Editing a minibinder against an SCP2 domain

The target was an SCP2 domain-containing protein, possibly represented here by just one domain. Its site was a helical patch flanked by loops, where exposed hydrophobic side chains lay among lysines and arginines. All structures and binding changes described here were computed, and none was confirmed by measurement.

Target sequence: MNKRMVLGSDEYLSKFKEKINSDKEYAELASSVDDSYTLVLQSEPDKGIQETRVVGFEIKEGKMTDIWTGERETSFILSAPYRVWVDILLGKIGANRAFITRKLSIKGNMPRLLKTAKATDKLVTLLRELPTEFHGEYKSKSFG

Starting binder: ELSLAEILKAYMEYAEEHPEDFGAEDLLEDEEEFEEFIEEEGGEDYEEVMYYYRRLRAILREYKENQ

Predicted starting complex, target first:
């Protein structure tokens, strides 16, 4: 039985999409969102994270309409070392705090980003409900 | 590339207009830690950054107190 899914794996992405699309509250919070996102999980070879992982997804009218690996042109690009994504998923730091302390880089239209902050917070809450396996030195922080 | 002052100004302006819809309260969790970070960070205008940060904090504190 698969108890945990590797962060960013095809199985993880499939369950992420399923989780988002089955949540009524997310649909309400994201009802006016029409944006796409690239998430860059930057490598940390000295910590056992050998390669940068790039995933992306699209939200329209409260639903995730597509999710993929690799680069595409998207409305927003969020970039950070793998460690920062681990900390966000564990609730050790919020995404906005990571942004203003330069741990997380966000490129895109700032007014639109601000309008979607509640939807983004709910999205992170839903991700924390997925049983998650981390790699490298972060494996012991895996959960679910 | 936006400066931290520009970023915080945008957050502050959004909170002034839509405090009930502000979903980024995590950015204010530790003012002392943030101030130390800004003091150490080269290339940022400390006074301007801290002005917007403190204004944002005050706006959100006042909103919560009136809930």
């Amino acid at each position: 039985m698969n108890k945990r899914m590797v962060l960013g794996s095809d199985e993880y992405l499939s369950k992420f999409k399923e989780k988002i699309n089955s949540d009524k509250e997310y649909a309400e919070l994201a009802s006016s969102v029409d944006d796409s996102y690239t998430l860059v999980l930057q490598s940390e070879p000295d910590k056992g994270i050998q390669e940068t992982r790039v995933v992306g997804f699209e939200i329209k009218e409260g639903k995730m309409t597509d999710i993929w690996t690799g680069e595409r042109e998207t409305s927003f690009i969020l970039s950070a070392p793998y460690r920062v994504w681990v900390d966000i998923l564990l609730g050790k730091i919020g995404a906005n705090r990571a942004f203003i302390t330069r741990k997380l880089s966000i490129k895109g239209n700032m007014p639109r980003l601000l309008k979607t902050a509640k939807a983004t917070d709910k999205l992170v809450t839903l991700l924390r409900e997925l049983p998650t396996e981390f790699h490298g030195e972060y494996k012991s922080k895996s959960f679910g | 590339e936006l400066s931290l002052a520009e970023i915080l100004k945008a957050y502050m302006e959004y909170a002034e207009e839509h405090p009930e819809d502000f979903g980024a309260e995590d950015l204010l969790e530790d003012e002392e830690e943030f101030e130390e970070f800004i003091e150490e960070e080269g290339g940022e205008d400390y006074e301007e950054v801290m002005y917007y940060y403190r204004r944002l904090r005050a706006i959100l504190r006042e909103y919560k107190e009136n809930q």

The binder had 67 residues, so every residue numbered above 90 belongs to the target. Initially, binder helix 1 lay along Phe99, Ile100, Met110 and Leu114, helix 2 met Asn96 and Arg97, and helix 3 covered Thr101. Each variant was built on and compared with the parent sequence, the best design up to that point.

The E29L variant was predicted to bind far more weakly. Glu29, in a binder loop, had only grazed Arg97, and with leucine the binder had no reliable pose. A nonpolar side chain may be unwelcome at this charged edge, although so slight a contact hardly explained the loss.

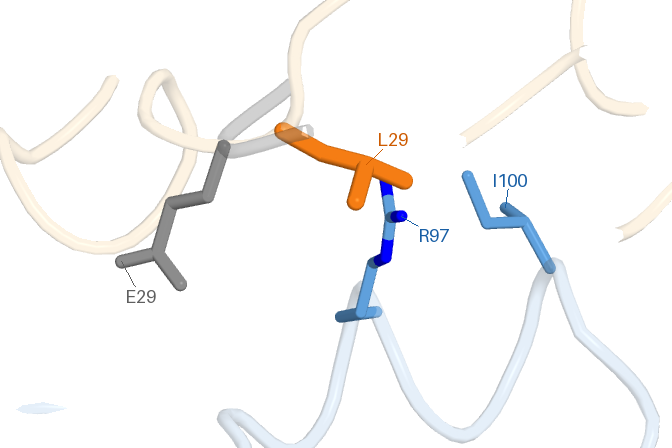
E29L near Arg97 and Ile100, with the variant laid onto the earlier pose and, as in all close-ups, the old side chain gray, the new orange and target residues blue. Throughout, dashed lines are the polar contacts of just the one model drawn; the text goes by what most predictions agree on, which may be fewer bonds.

With Y53M, predicted binding fell sharply. From helix 4, Tyr53 had hydrogen-bonded to Arg97 and packed against Ile100. Methionine, lacking both ring and hydroxyl, merely brushed Ile100, and several contacts with Arg102 also disappeared.

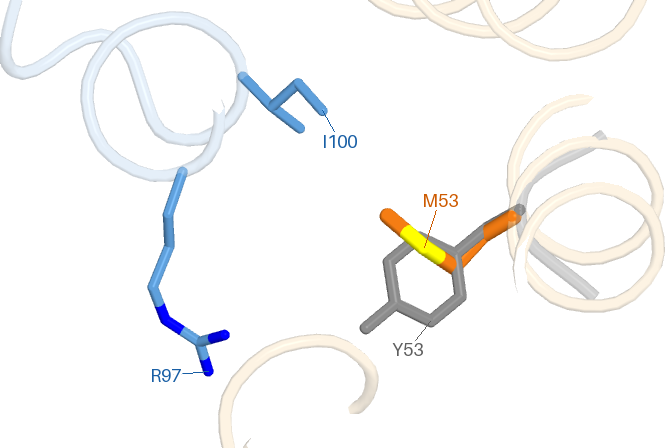
Y53M beside target Arg97 and Ile100.

In the calculations, D21P/D26E weakened binding severely, leaving no dependable pose. Loop residue Asp21 had barely reached Lys115 and Lys118, whereas Asp26, in helix 2, had hydrogen-bonded to the backbone of Asn96 and Arg97. Proline could have constrained the loop, or glutamate overreached a close fit; the two effects could not be separated.

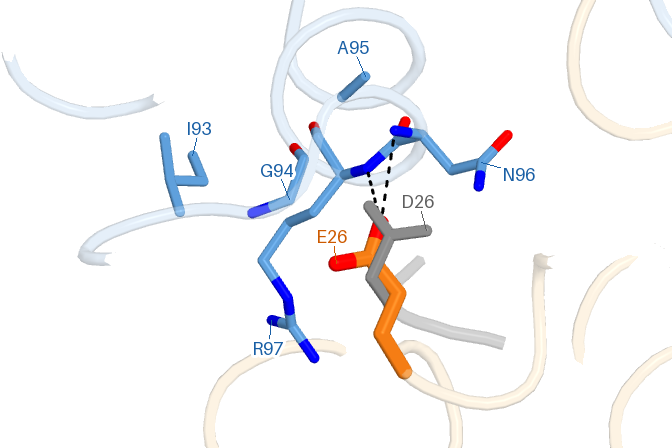
D26E beside the target stretch from Ile93 to Arg97.

The I7Y variant came out far worse in predicted binding. Ile7 had packed against Phe99 from helix 1, and with tyrosine no convincing complex emerged. The larger, more polar side chain probably did not fit this hydrophobic spot.

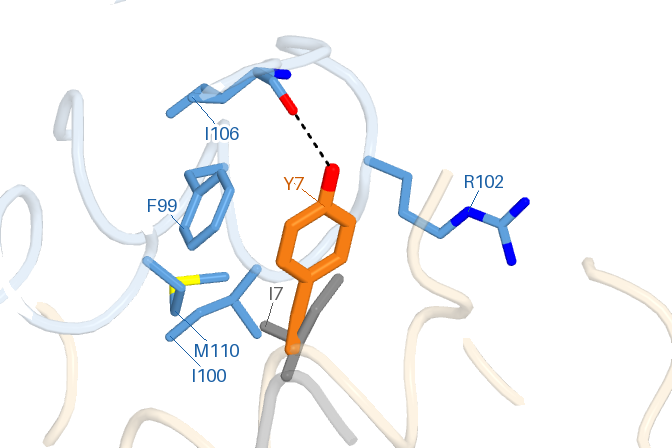
I7Y among target Phe99, Ile100, Arg102, Ile106 and Met110.

With F22L/D30E, predicted binding improved, and this became the parent sequence. Both positions lay in loops. Phe22 had made no lasting target contact, but Leu22 hydrogen-bonded through its backbone to Asn96. Glu30 replaced a backbone hydrogen bond to Arg97 with a salt bridge, plausibly through its longer reach. Ile7 and Tyr11 also gained packing on Ile100, although Asp26 lost its original backbone partners. Neither edit could be credited alone.

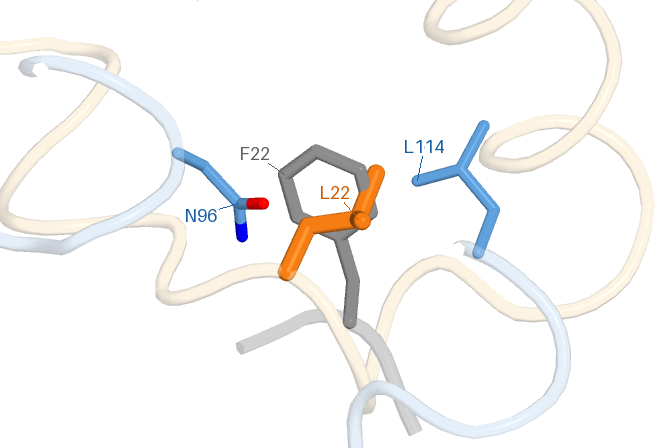
F22L near target Asn96 and Leu114, with the old binder laid onto the new pose.

In the calculations, E29R strengthened binding, and it too was carried forward. Arg29 retained the backbone hydrogen bond that Glu29 now made to Arg97, packed against that residue, and added a hydrogen bond to the backbone of Lys92. Reaching that backbone, which leucine's side chain could never hydrogen-bond to, apparently outweighed having two positive charges close together.

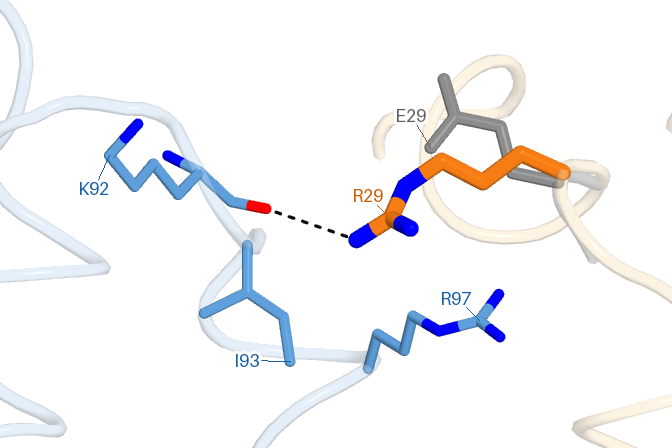
E29R with target Lys92, Ile93 and Arg97.

The D26K variant was predicted to bind much less well. Asp26 had by now settled against Ile93 and Arg97, hydrogen-bonding to the Gly94 backbone, while lysine kept only a glancing contact with Arg97. A short acid seemed to suit this niche better than a long cation. The parent sequence was retained.

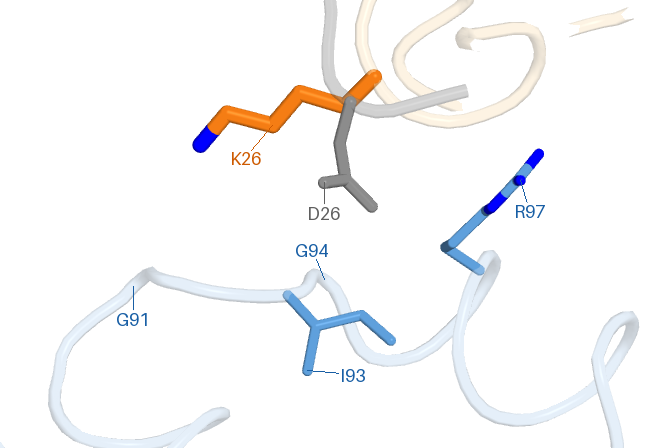
D26K near target Gly91, Ile93, Gly94 and Arg97.

With Y14F, predicted binding held about steady, and the edit was not adopted. This helix 1 position lost its hydrogen bond to the Leu114 backbone and its packing on Lys115, but the ring stayed against Leu114. The hydroxyl therefore appeared dispensable.

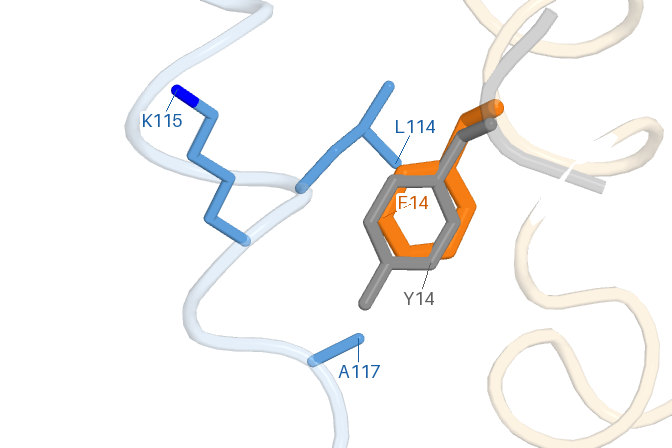
Y14F beside target Leu114, Lys115 and Ala117.

In the calculations, L2M/L4I/M50I weakened binding. Met2, in the N-terminal loop, preserved leucine's packing on Met110 and added a backbone hydrogen bond to Arg102. Ile4, in helix 1, left Ile100 for Arg102, while position 50 in helix 4 had no stable target contact either way. Lost hydrophobic packing was a possible cause, but this variant could not establish it.

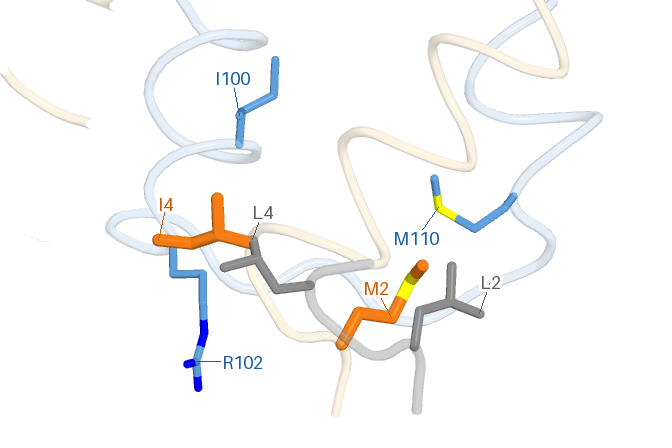
L2M and L4I with target Ile100, Arg102 and Met110.

The D21L variant suffered a large drop in predicted binding. Leucine packed against Lys118 just as aspartate had, and Arg29 lost its packing on Arg97. Those changes explained little, but removing a negative charge beside a lysine may have been costly.

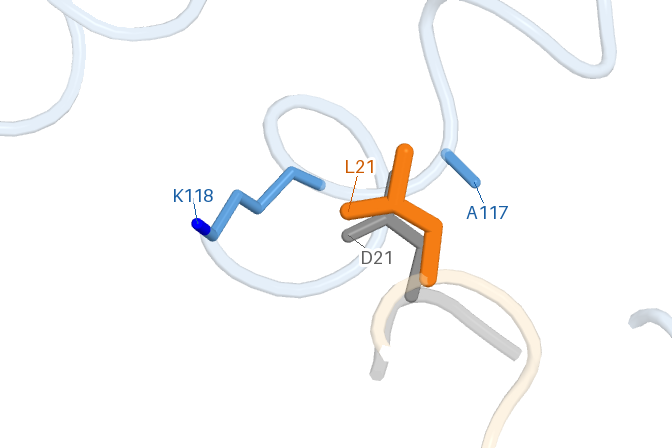
D21L beside target Ala117 and Lys118.

With S3E/Y11F/L27F, predicted binding deteriorated badly, and no pose could be trusted. Ser3 had only skimmed Arg102, but Leu27 had packed on Asn96 and Arg97 from helix 2. Tyr11, in helix 1, had hydrogen-bonded to Asn96 while touching Phe99, Ile100, Met110 and Leu114. Its missing hydroxyl and the extra bulk at position 27 were both reasonable suspects.

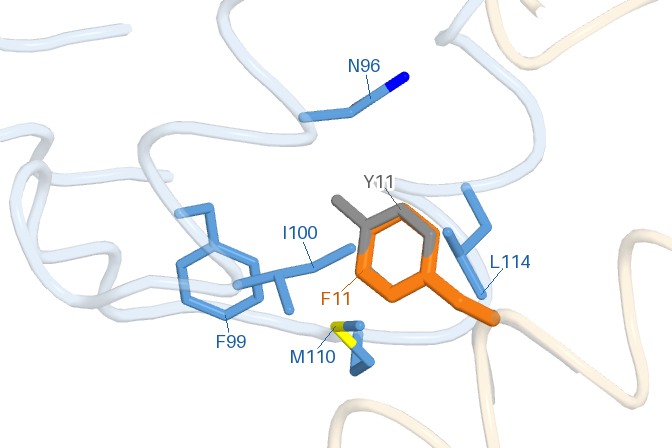
Y11F among target Asn96, Phe99, Ile100, Met110 and Leu114.

In the calculations, Y11T/E30D/F34E greatly weakened binding. The small Thr11 reached only Ile100 and Leu114, losing the Asn96 hydrogen bond. In helix 3, Glu34 gave up phenylalanine's packing on Arg97 and Ile100 for salt bridges to Arg97 and Lys103. Asp30 also paired with Arg97, which Glu30 now scarcely touched. The new ion pairs seemingly could not compensate for losing two aromatic rings.

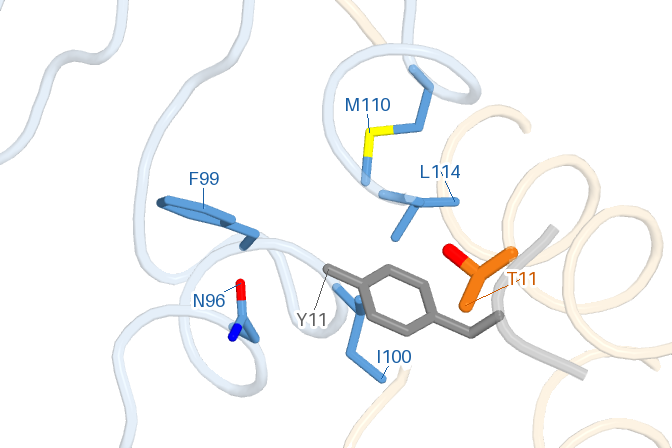
Y11T among target Asn96, Phe99, Ile100, Met110 and Leu114.

The L8M/R29E/F37W variant was predicted to bind far worse. Met8, in helix 1, still packed on Ile100, but Trp37, in helix 3, lost that contact while keeping Thr101 and Arg102. Glu29 surrendered the hydrogen bond to the Lys92 backbone. Undoing a favorable edit probably contributed, though the other two may also have mattered.

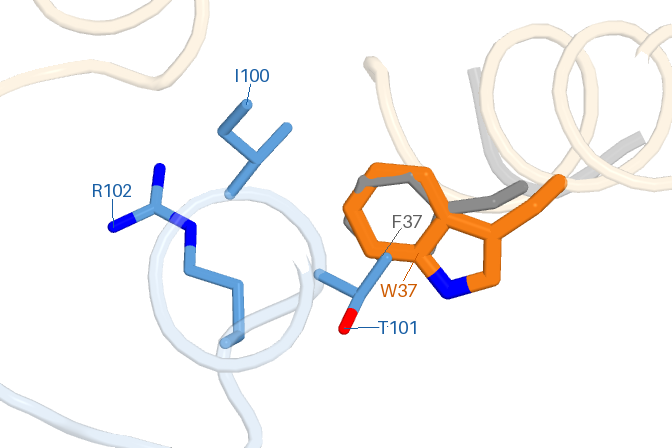
F37W beside target Ile100, Thr101 and Arg102.

With L4I alone, predicted binding weakened. The side chain again moved from Ile100 to Arg102, and the hydrogen bonds from Tyr14 to Leu114 and Leu22 to Asn96 again vanished. This edit was thus enough to reproduce the setback of L2M/L4I/M50I. Isoleucine branches closer to the backbone than leucine, which may have altered how helix 1 sat.

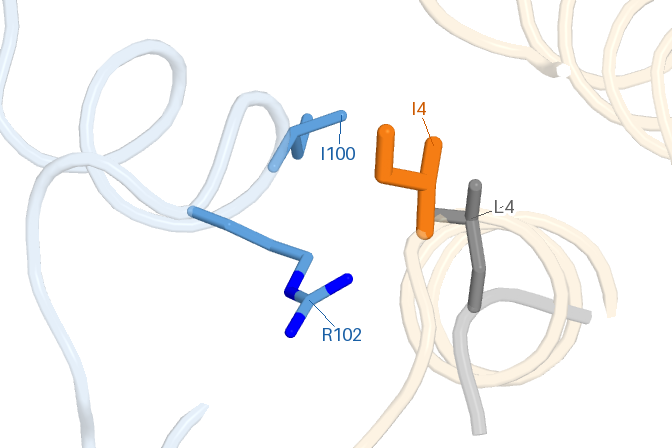
L4I between target Ile100 and Arg102.

In the calculations, L2Y/F37D/E41I strengthened binding and became the parent sequence. Tyr2 kept the packing on Met110 and added hydrogen bonds to that residue's backbone and, through its own backbone, to Arg102. Asp37 relinquished Ile100 and Arg102 but stayed on Thr101 and formed a salt bridge with Lys103. One helical turn along, Ile41 packed on Thr101 and Arg102, where glutamate had made no consistent contact. It may have taken over part of Phe37's role, but the gain belonged to the three edits together.

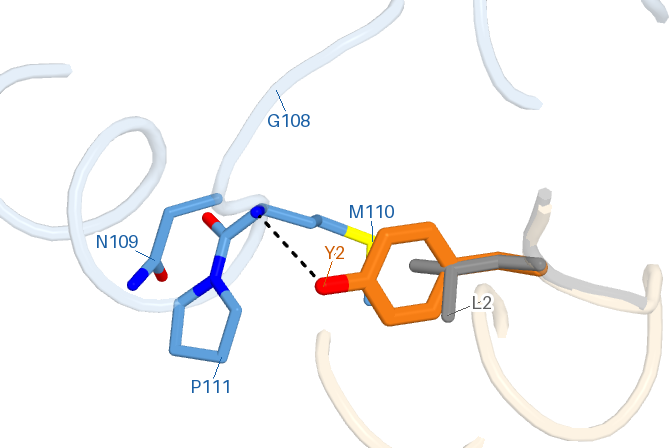
L2Y beside target Gly108, Asn109, Met110 and Pro111.

The S3R/E30Y/E33L variant was much poorer in predicted binding and was set aside. Arg3, like serine, hardly touched Arg102. Tyr30 lost the backbone hydrogen bond to Arg97, and Leu33, in helix 3, lost glutamate's faint contact with it. Removing two acids and adding a cation plausibly disfavored approach to this basic surface.

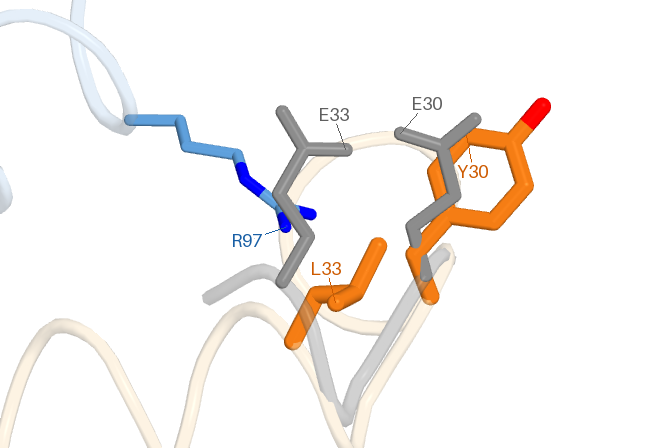
E30Y and E33L near target Arg97.

The best design overall carried L2Y/F22L/E29R/D30E/F37D/E41I. It had a confidently modelled interface and was predicted to bind far better than the starting binder.

Final binder: EYSLAEILKAYMEYAEEHPEDLGAEDLLREEEEFEEDIEEIGGEDYEEVMYYYRRLRAILREYKENQ

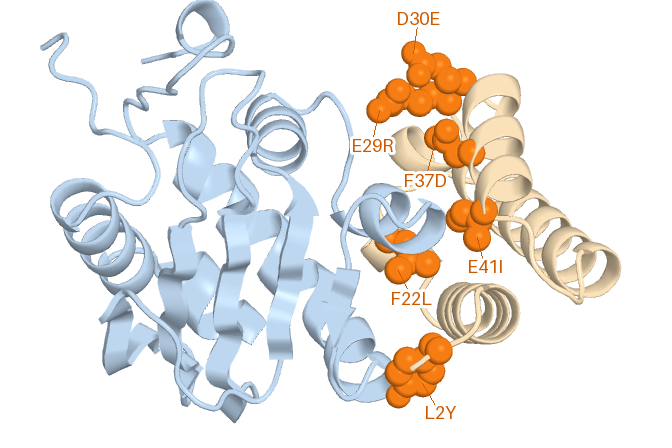
The final complex, with the target pale blue, the binder pale orange and side chains that differ from the start as orange spheres.

For this target, the predictions favored closely fitted hydrophobic side chains over Phe99, Ile100, Met110 and Leu114. Leucine was preferred to isoleucine at binder position 4, and isoleucine to tyrosine at 7, while either tyrosine or phenylalanine served at 14. Tyr11, Leu27 and Phe34 made central contacts, though they were only ever changed alongside other residues. Tyr53 was also worth keeping, despite making no notable target contact in the final model.

Around that core, the predictions favored acids at 21, which finally formed a salt bridge with Lys118, and at 26, beside Gly94 and Arg97. Position 29 was the exception, where arginine could reach the Lys92 backbone. Leu22 with Glu30, and Tyr2 with Asp37 and Ile41, were supported only as groups. The changes to avoid were leucine at 21 or 29, lysine at 26 and, more tentatively, stripping acids from around Arg97 or trading central aromatic packing for extra salt bridges.